The target is the bacterial phosphocarrier protein HPr: MISKQIIVENKTGIHARPAAVFVKTAASFKSNITVSKDGRTGNAKSMINILSLGLTKGSSITISAEGEDEKAAVDALIKLVESKFGEE

The starting binder is a nanobody, numbered sequentially along its chain: EVQLVESGGGLVQPGGSLTLSCAASGFTFDIIREAWYRQAPGKKRELVAGIFFLGYIAYADSVKGRFTISRDNAKNSVYLQMNSLRAEDTAVYYCAARDADDDGAGSYDYWGQGTLVTVSS

The predicted pose of the binder on its target:
């Protein structure tokens, strides 16, 4: 199991299109992947779960993965968040 | 029917090179991951290299700089170029793919039968 913490810095947060991109990126990995904010945890491969977490700009989140590709999964999702989903 | 067919495995000396190929067919949805995994005797299966959603490419640390994954979309094929092979690269190598269908059934993984790579003095 691997976990990394990151702050959401894109303007819209992880909602709408960023959420769809995040969820589909997570779904491409075999590992079980979760996102946590303020003690609440959601399945990173579930659009409903991600939207329910309220991952707005400034949110401190933890991305965790367990599985055969867990390192690649966390690295990819961290890089995606760092890229601000192509937003400012 | 979904099929993944690996080829290119064999016996090679340390320092040698091999190219593995994986031909994919029968997918009815978009493919969101194409990857190579390997399993040596007595070890867990591990990711070697993958092309993930939006073209993100990842390699296992043990193969970075030596292996290169690529895709030929016209041939629906994925390749693994393996250079500077070492004895520890000996394993069965599996091609795997994941489709994008998530109509409440979830995404599904497809696996090839595997191709043996033996790196031996």
């Amino acid at each position: 199991m691997i976990s990394k913490q990151i702050i959401v810095e894109n303007k819209t947060g992880i909602h709408a299109r960023p959420a769809a991109v995040f969820v589909k990126t997570a779904a491409s990995f075999k590992s079980n992947i979760t996102v946590s904010k303020d003690g609440r945890t959601g399945n990173a491969k579930s659009m409903i779960n991600i939207l329910s977490l309220g991952l707005t700009k400034g949110s401190s989140i933890t991305i965790s993965a367990e599985g055969e590709d867990e390192k690649a999964a966390v690295d990819a999702l961290i890089k995606l968040v760092e890229s601000k989903f192509g937003e400012e | 029917e979904v099929q993944l067919v690996e080829s290119g495995g064999g016996l090679v000396q340390p320092g040698g090179s091999l190219t593995l190929s994986c031909a994919a067919s029968g997918f009815t949805f978009d493919i969101i991951r194409e990857a190579w995994y390997r399993q040596a005797p007595g070890k867990k299966r591990e990711l070697v290299a993958g092309i993930f959603f939006l073209g993100y490419i990842a390699y296992a640390d043990s193969v970075k700089g030596r292996f290169t994954i690529s895709r030929d979309n016209a041939k629906n094929s994925v390749y693994l170029q393996m250079n500077s092979l070492r004895a520890e690269d000996t394993a069965v190598y599996y091609c795997a793919a994941r489709d994008a269908d998530d109509d409440g059934a979830g995404s599904y993984d497809y696996w090839g039968q595997g191709t043996l790579v033996t790196v031996s003095s």

Every structure and binding outcome described here is a computational prediction, not a measurement.

Problem: Binder I32, in CDR1, rests against target A27 and S28. Does I32V impair predicted binding?

Solution: Yes, predicted binding is impaired, and the starting design remains the incumbent, the best so far. The variant has no reliable placement on HPr. Valine is one carbon smaller and may cover this end of the target helix less well.

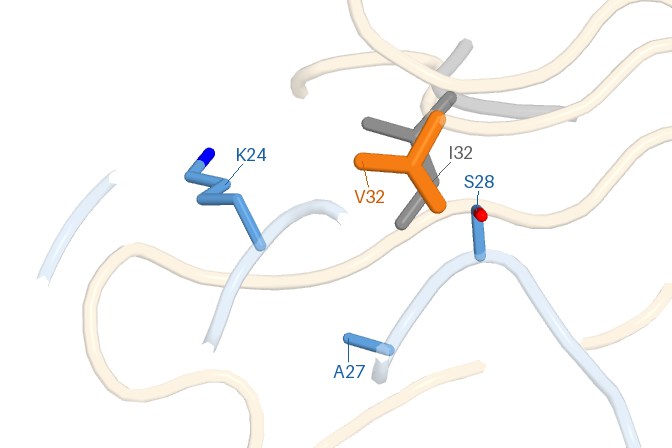
I32V beside target K24, A27 and S28, with the old side chain gray, the new one orange and target residues blue. Each close-up shows one of several predicted models, with close polar atoms joined by dashes; the description keeps to bonds found in a majority of the models.

Problem: Binder D30 in CDR1 and S107 in CDR3 make no consistent contact, while I32 meets target A27 and S28. What consequence does D30E+I32V+S107I have for binding?

Solution: Predicted binding becomes stronger, and this variant becomes the incumbent. Binder E30 forms a salt bridge with target K24, V32 lies against K24 and S28, and I107 grazes A27. Since I32V alone loses, the other mutations apparently compensate, perhaps through glutamate's longer reach, but neither is isolated.

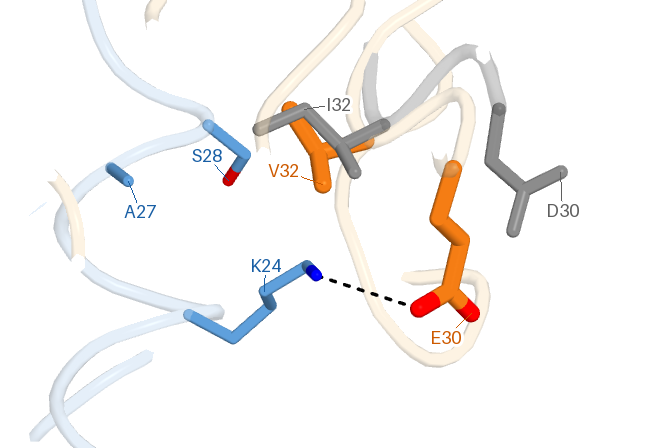
I32V and D30E with target K24, A27 and S28.

Problem: Binder R33, in CDR1, touches target S28 and the similarly charged K30, and forms a salt bridge with D69. Tag the R33H variant as better, worse or tie.

Solution: Far worse, by prediction. Binder H33 keeps only the contact with target S28. Shorter and mostly neutral, histidine seems to give up the salt bridge without supplying a bond of its own.

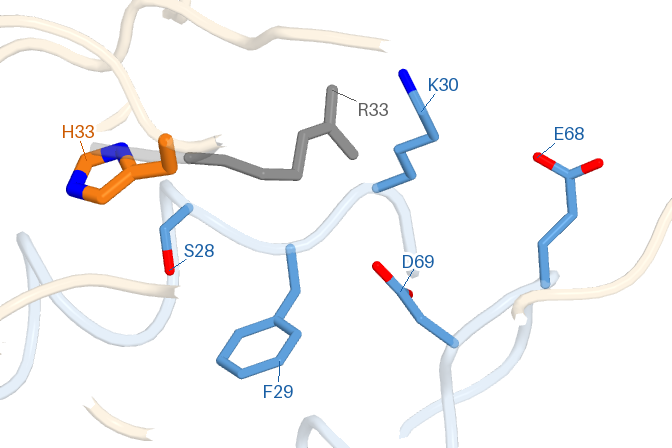
R33H with target S28, F29, K30, E68 and D69.

Problem: Binder L54, in CDR2, skims target V21, T25 and L80. Binder R98, in CDR3, hydrogen-bonds to the backbone of target A27 and F29 and contacts S28 and K30. Would you expect L54F+R98W to destabilise the complex?

Solution: Yes, the complex is predicted to be greatly destabilised, with no dependable binding geometry. Tryptophan probably cannot reproduce arginine's hydrogen bonds, although the bulkier binder F54 may share the blame.

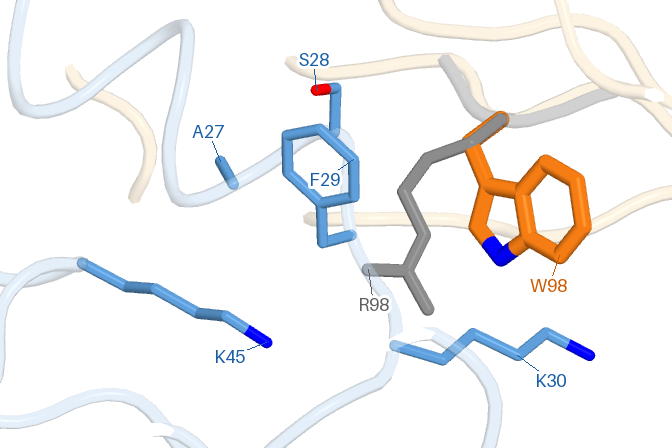
R98W laid onto the incumbent's pose, with target A27, S28, F29, K30 and K45.

Problem: Binder R33 pairs with target D69. In CDR2, F52 sits against target S28 and F29, and Y56 against A76 and K79. Does R33H+F52L+Y56I impair binding?

Solution: Yes, modelled binding is severely impaired, and the binder's position becomes uncertain. R33H is damaging alone, so the cost of also removing two aromatic rings is unclear.

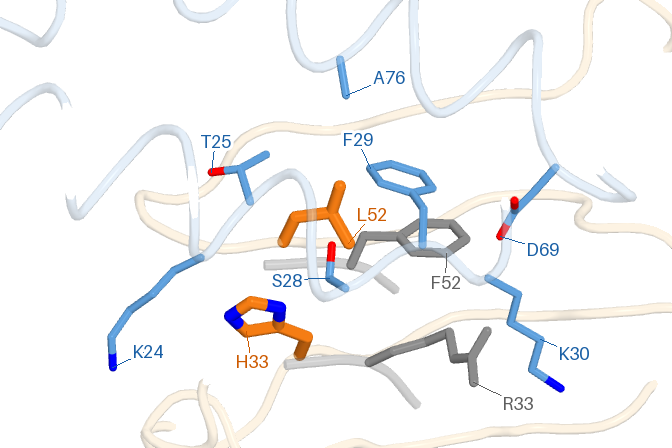
R33H and F52L with target K24, T25, S28, F29, K30, D69 and A76.

Problem: Binder D109, in CDR3, only brushes target K30. What does D109Q do to binding?

Solution: Predicted binding becomes much weaker, and no convincing complex emerges. So light a contact hardly explains the loss, but charges attract at a distance, and neutral glutamine may leave target K30 without a counter-charge.

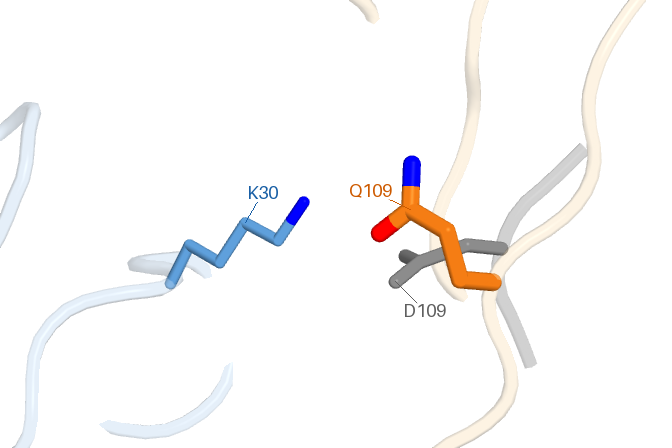
D109Q with target K30.

Problem: Binder Y56 leans on target A76 and K79, both in a helix. Is Y56W better, worse or a tie?

Solution: Worse, as computed. Binder W56 touches the same target residues, so the contacts do not explain the result. The larger ring may simply fit less comfortably.

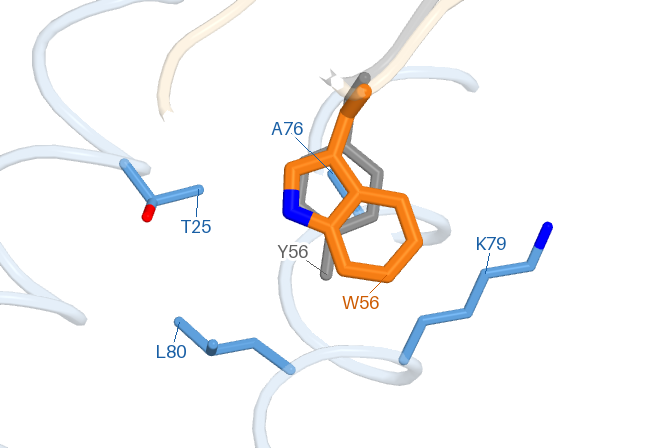
Y56W with target T25, A76, K79 and L80.

Problem: Binder R33 contacts target S28 and K30 and makes its salt bridge to D69. Would you expect R33S to destabilise the complex?

Solution: No, the complex is predicted to be stabilised, and R33S joins the incumbent. Binder S33 sits against target S28 and hydrogen-bonds to its backbone, while binder Y37 shifts its hydrogen bond from target E68 to D69. Histidine also removes the positive charge near target K30, yet loses, so serine's fit and backbone bond are the likelier advantage.

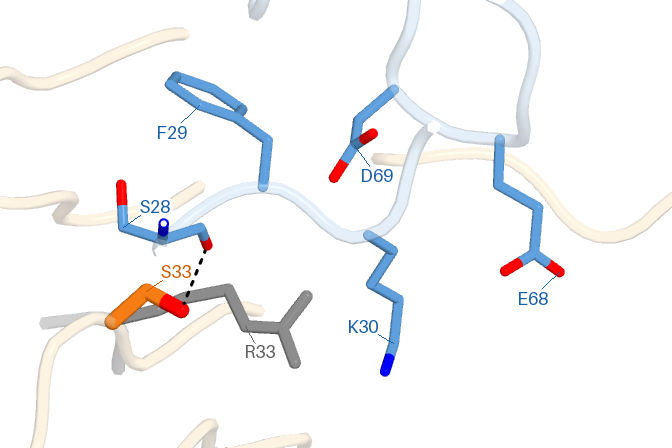
R33S with target S28, F29, K30, E68 and D69.

Problem: Binder E30 and CDR3 residue D102 now just reach target K24, and S33 bonds to the backbone of target S28. Does E30D+S33G+D102E impair binding?

Solution: Yes, binding is expected to suffer. Binder D30 has no lasting contact, G33 only grazes target S28, and E102 still just reaches K24. The lost hydrogen bond is a plausible cause, though this variant cannot separate the three mutations.

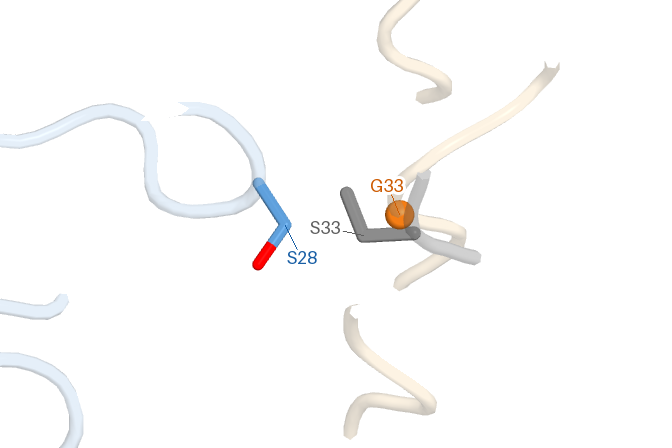
S33G with target S28.

Problem: In the current incumbent, binder D109 forms a salt bridge with target K30. What consequence does D109E have for binding?

Solution: Computed binding becomes stronger, and D109E is carried forward. Binder E109 keeps the salt bridge and also nestles against target K30. Together with the glutamine result, this suggests that extra length helps provided the negative charge stays.

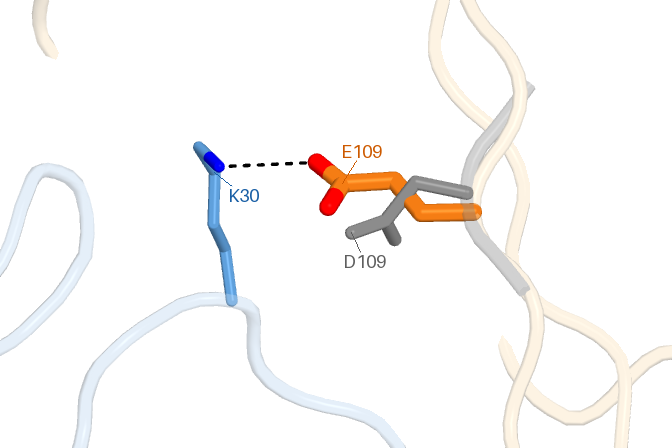
D109E with target K30.

Problem: Binder S33 touches target S28 and hydrogen-bonds to its backbone. Which tag suits S33K: better, worse or tie?

Solution: Far worse in the prediction. Binder K33 still touches target S28 but loses the hydrogen bond, and binder Y37 loses its hold on target D69. A long, positive side chain probably sits poorly near target K30, and new bonds elsewhere, including a salt bridge from binder D102 to target K24, do not compensate.

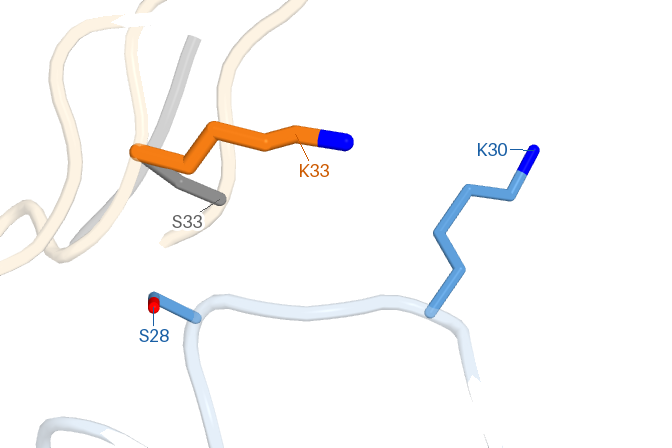
S33K with target S28 and K30.

Problem: Binder F52 contacts target S28 and F29, L54 skims V21, and Y56 now rests on F29 and A76. Would you expect F52V+L54F+Y56H to destabilise the complex?

Solution: Yes, the prediction is a strongly destabilised complex with no trustworthy arrangement. Shrinking both binder side chains that meet target F29 may undo the CDR2 packing. L54F is never tried alone, so its part remains unknown.

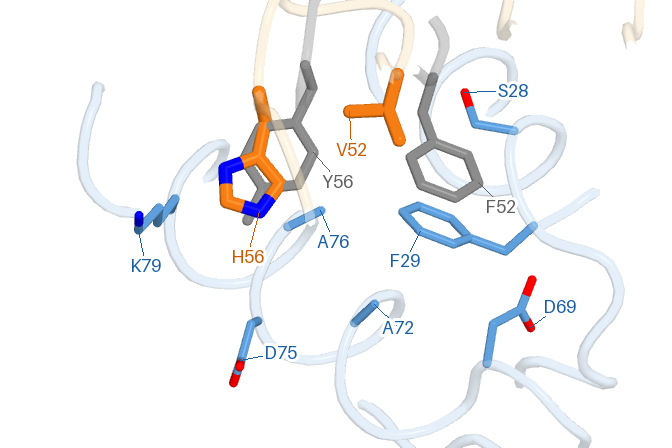
Y56H and F52V with target S28, F29, D69, A72, D75, A76 and K79.

Problem: Binder S33 holds the backbone of target S28 by a hydrogen bond. Does S33G alone impair binding?

Solution: Yes, predicted binding is impaired. Binder G33 makes only glancing contact with target S28, and the bond disappears. Smallness is apparently not enough: serine's hydroxyl seems to matter, and glycine may also loosen the loop.

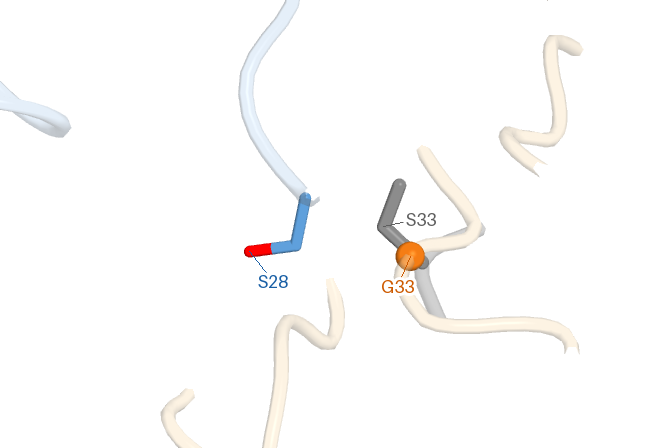
S33G beside target S28.

Problem: The ring of binder F52 lies against target S28 and F29. How does F52D affect binding?

Solution: Modelled binding becomes far weaker, and the binder cannot be placed with confidence. Aspartate removes a broad nonpolar surface and introduces a charge that is probably costly to bury beside target F29.

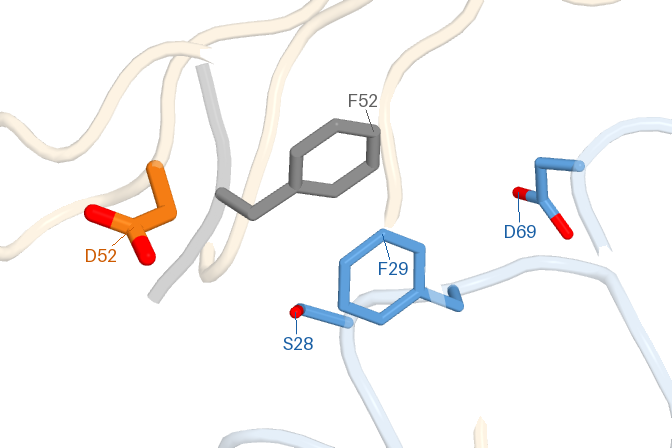
F52D laid onto the incumbent's pose, with target S28, F29 and D69.

Problem: Binder Y56 spans target F29 and A76. Tag Y56N as better, worse or tie.

Solution: Worse, by prediction. Binder N56 makes no persistent contact, probably because it is too short and polar for this patch. Since tryptophan also loses, tyrosine appears to offer a suitable size and shape.

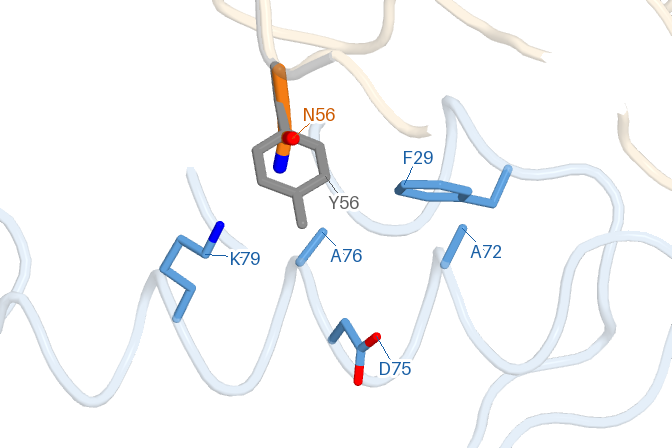
Y56N with target F29, A72, D75, A76 and K79.

Problem: Binder I107 presses against target A27. Would you expect I107V to destabilise the complex?

Solution: No, predicted stability stays about the same, and the incumbent keeps I107. Binder V107 only brushes target A27, which suggests that closer packing here contributes little.

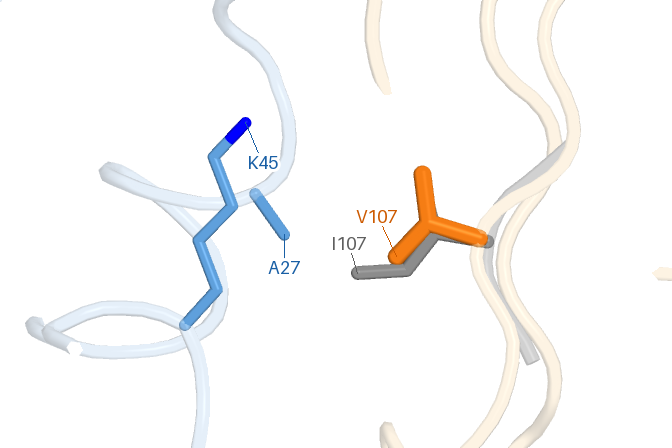
I107V with target A27 and K45.

Problem: In the binder's CDR3, A100 lightly touches target K24, and G104 has no regular partner. Does A100I+G104L impair binding?

Solution: No, it improves predicted binding, and both mutations enter the incumbent. Binder I100 and L104 both settle against target K24, while binder V32 leaves that lysine and F53 gains contact with target V21. Lysine has a long hydrocarbon stem beneath its charge, which these nonpolar side chains plausibly cover. Neither mutation can be credited alone.

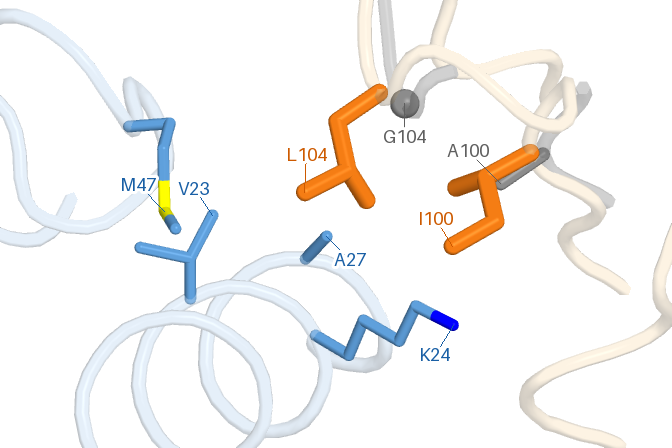
G104L and A100I with target V23, K24, A27 and M47.

The best design overall carries D30E+I32V+R33S+A100I+G104L+S107I+D109E. It is predicted to bind far better than the start, with a confidently modelled interface.

Its sequence is: EVQLVESGGGLVQPGGSLTLSCAASGFTFEIVSEAWYRQAPGKKRELVAGIFFLGYIAYADSVKGRFTISRDNAKNSVYLQMNSLRAEDTAVYYCAARDIDDDLAGIYEYWGQGTLVTVSS

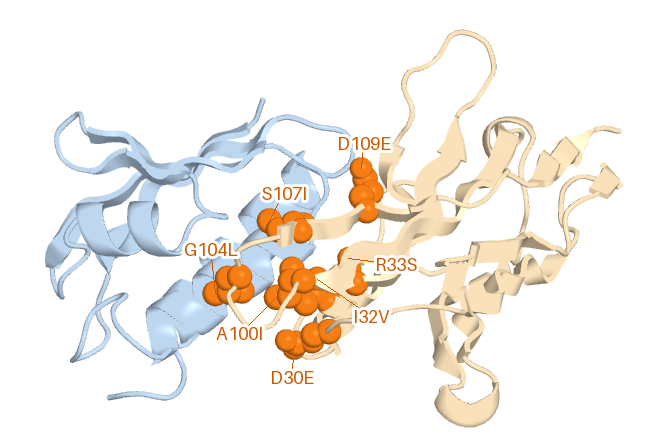
The whole final complex, with the target pale blue, the binder pale orange and side chains that differ from the start as orange spheres.

The predictions favor a binder that grips the target backbone from A27 to F29, where a helix runs into a loop. Serine at binder position 33 does this and outperforms arginine, histidine, lysine and glycine. Binder R98 supplies further backbone bonds, though it is never changed alone. Alongside, the predictions favor the binder's aromatic F52 against target S28 and F29, and Y56 against F29, A76 and K79. The binder's unvaried F53 covers target V21, K24 and T25.

Two target lysines shape much of the rest. K30 is best met by an acid at binder position 109, preferably glutamate. K24 is surrounded by the binder's acidic E30 and nonpolar I100 and L104, all gained in combined mutations. Binder position 107 accepts isoleucine or valine. The framework adds contacts whose importance is untested: binder Y37, R45 and L47 around target E68 and D69, D61 with target K71, and W111 with target K30.

On the binder, the predictions argue against a bulky or positive side chain or glycine at 33, aspartate at 52, tryptophan or asparagine at 56, neutral glutamine at 109, I32V on its own, and the L54F+R98W pair.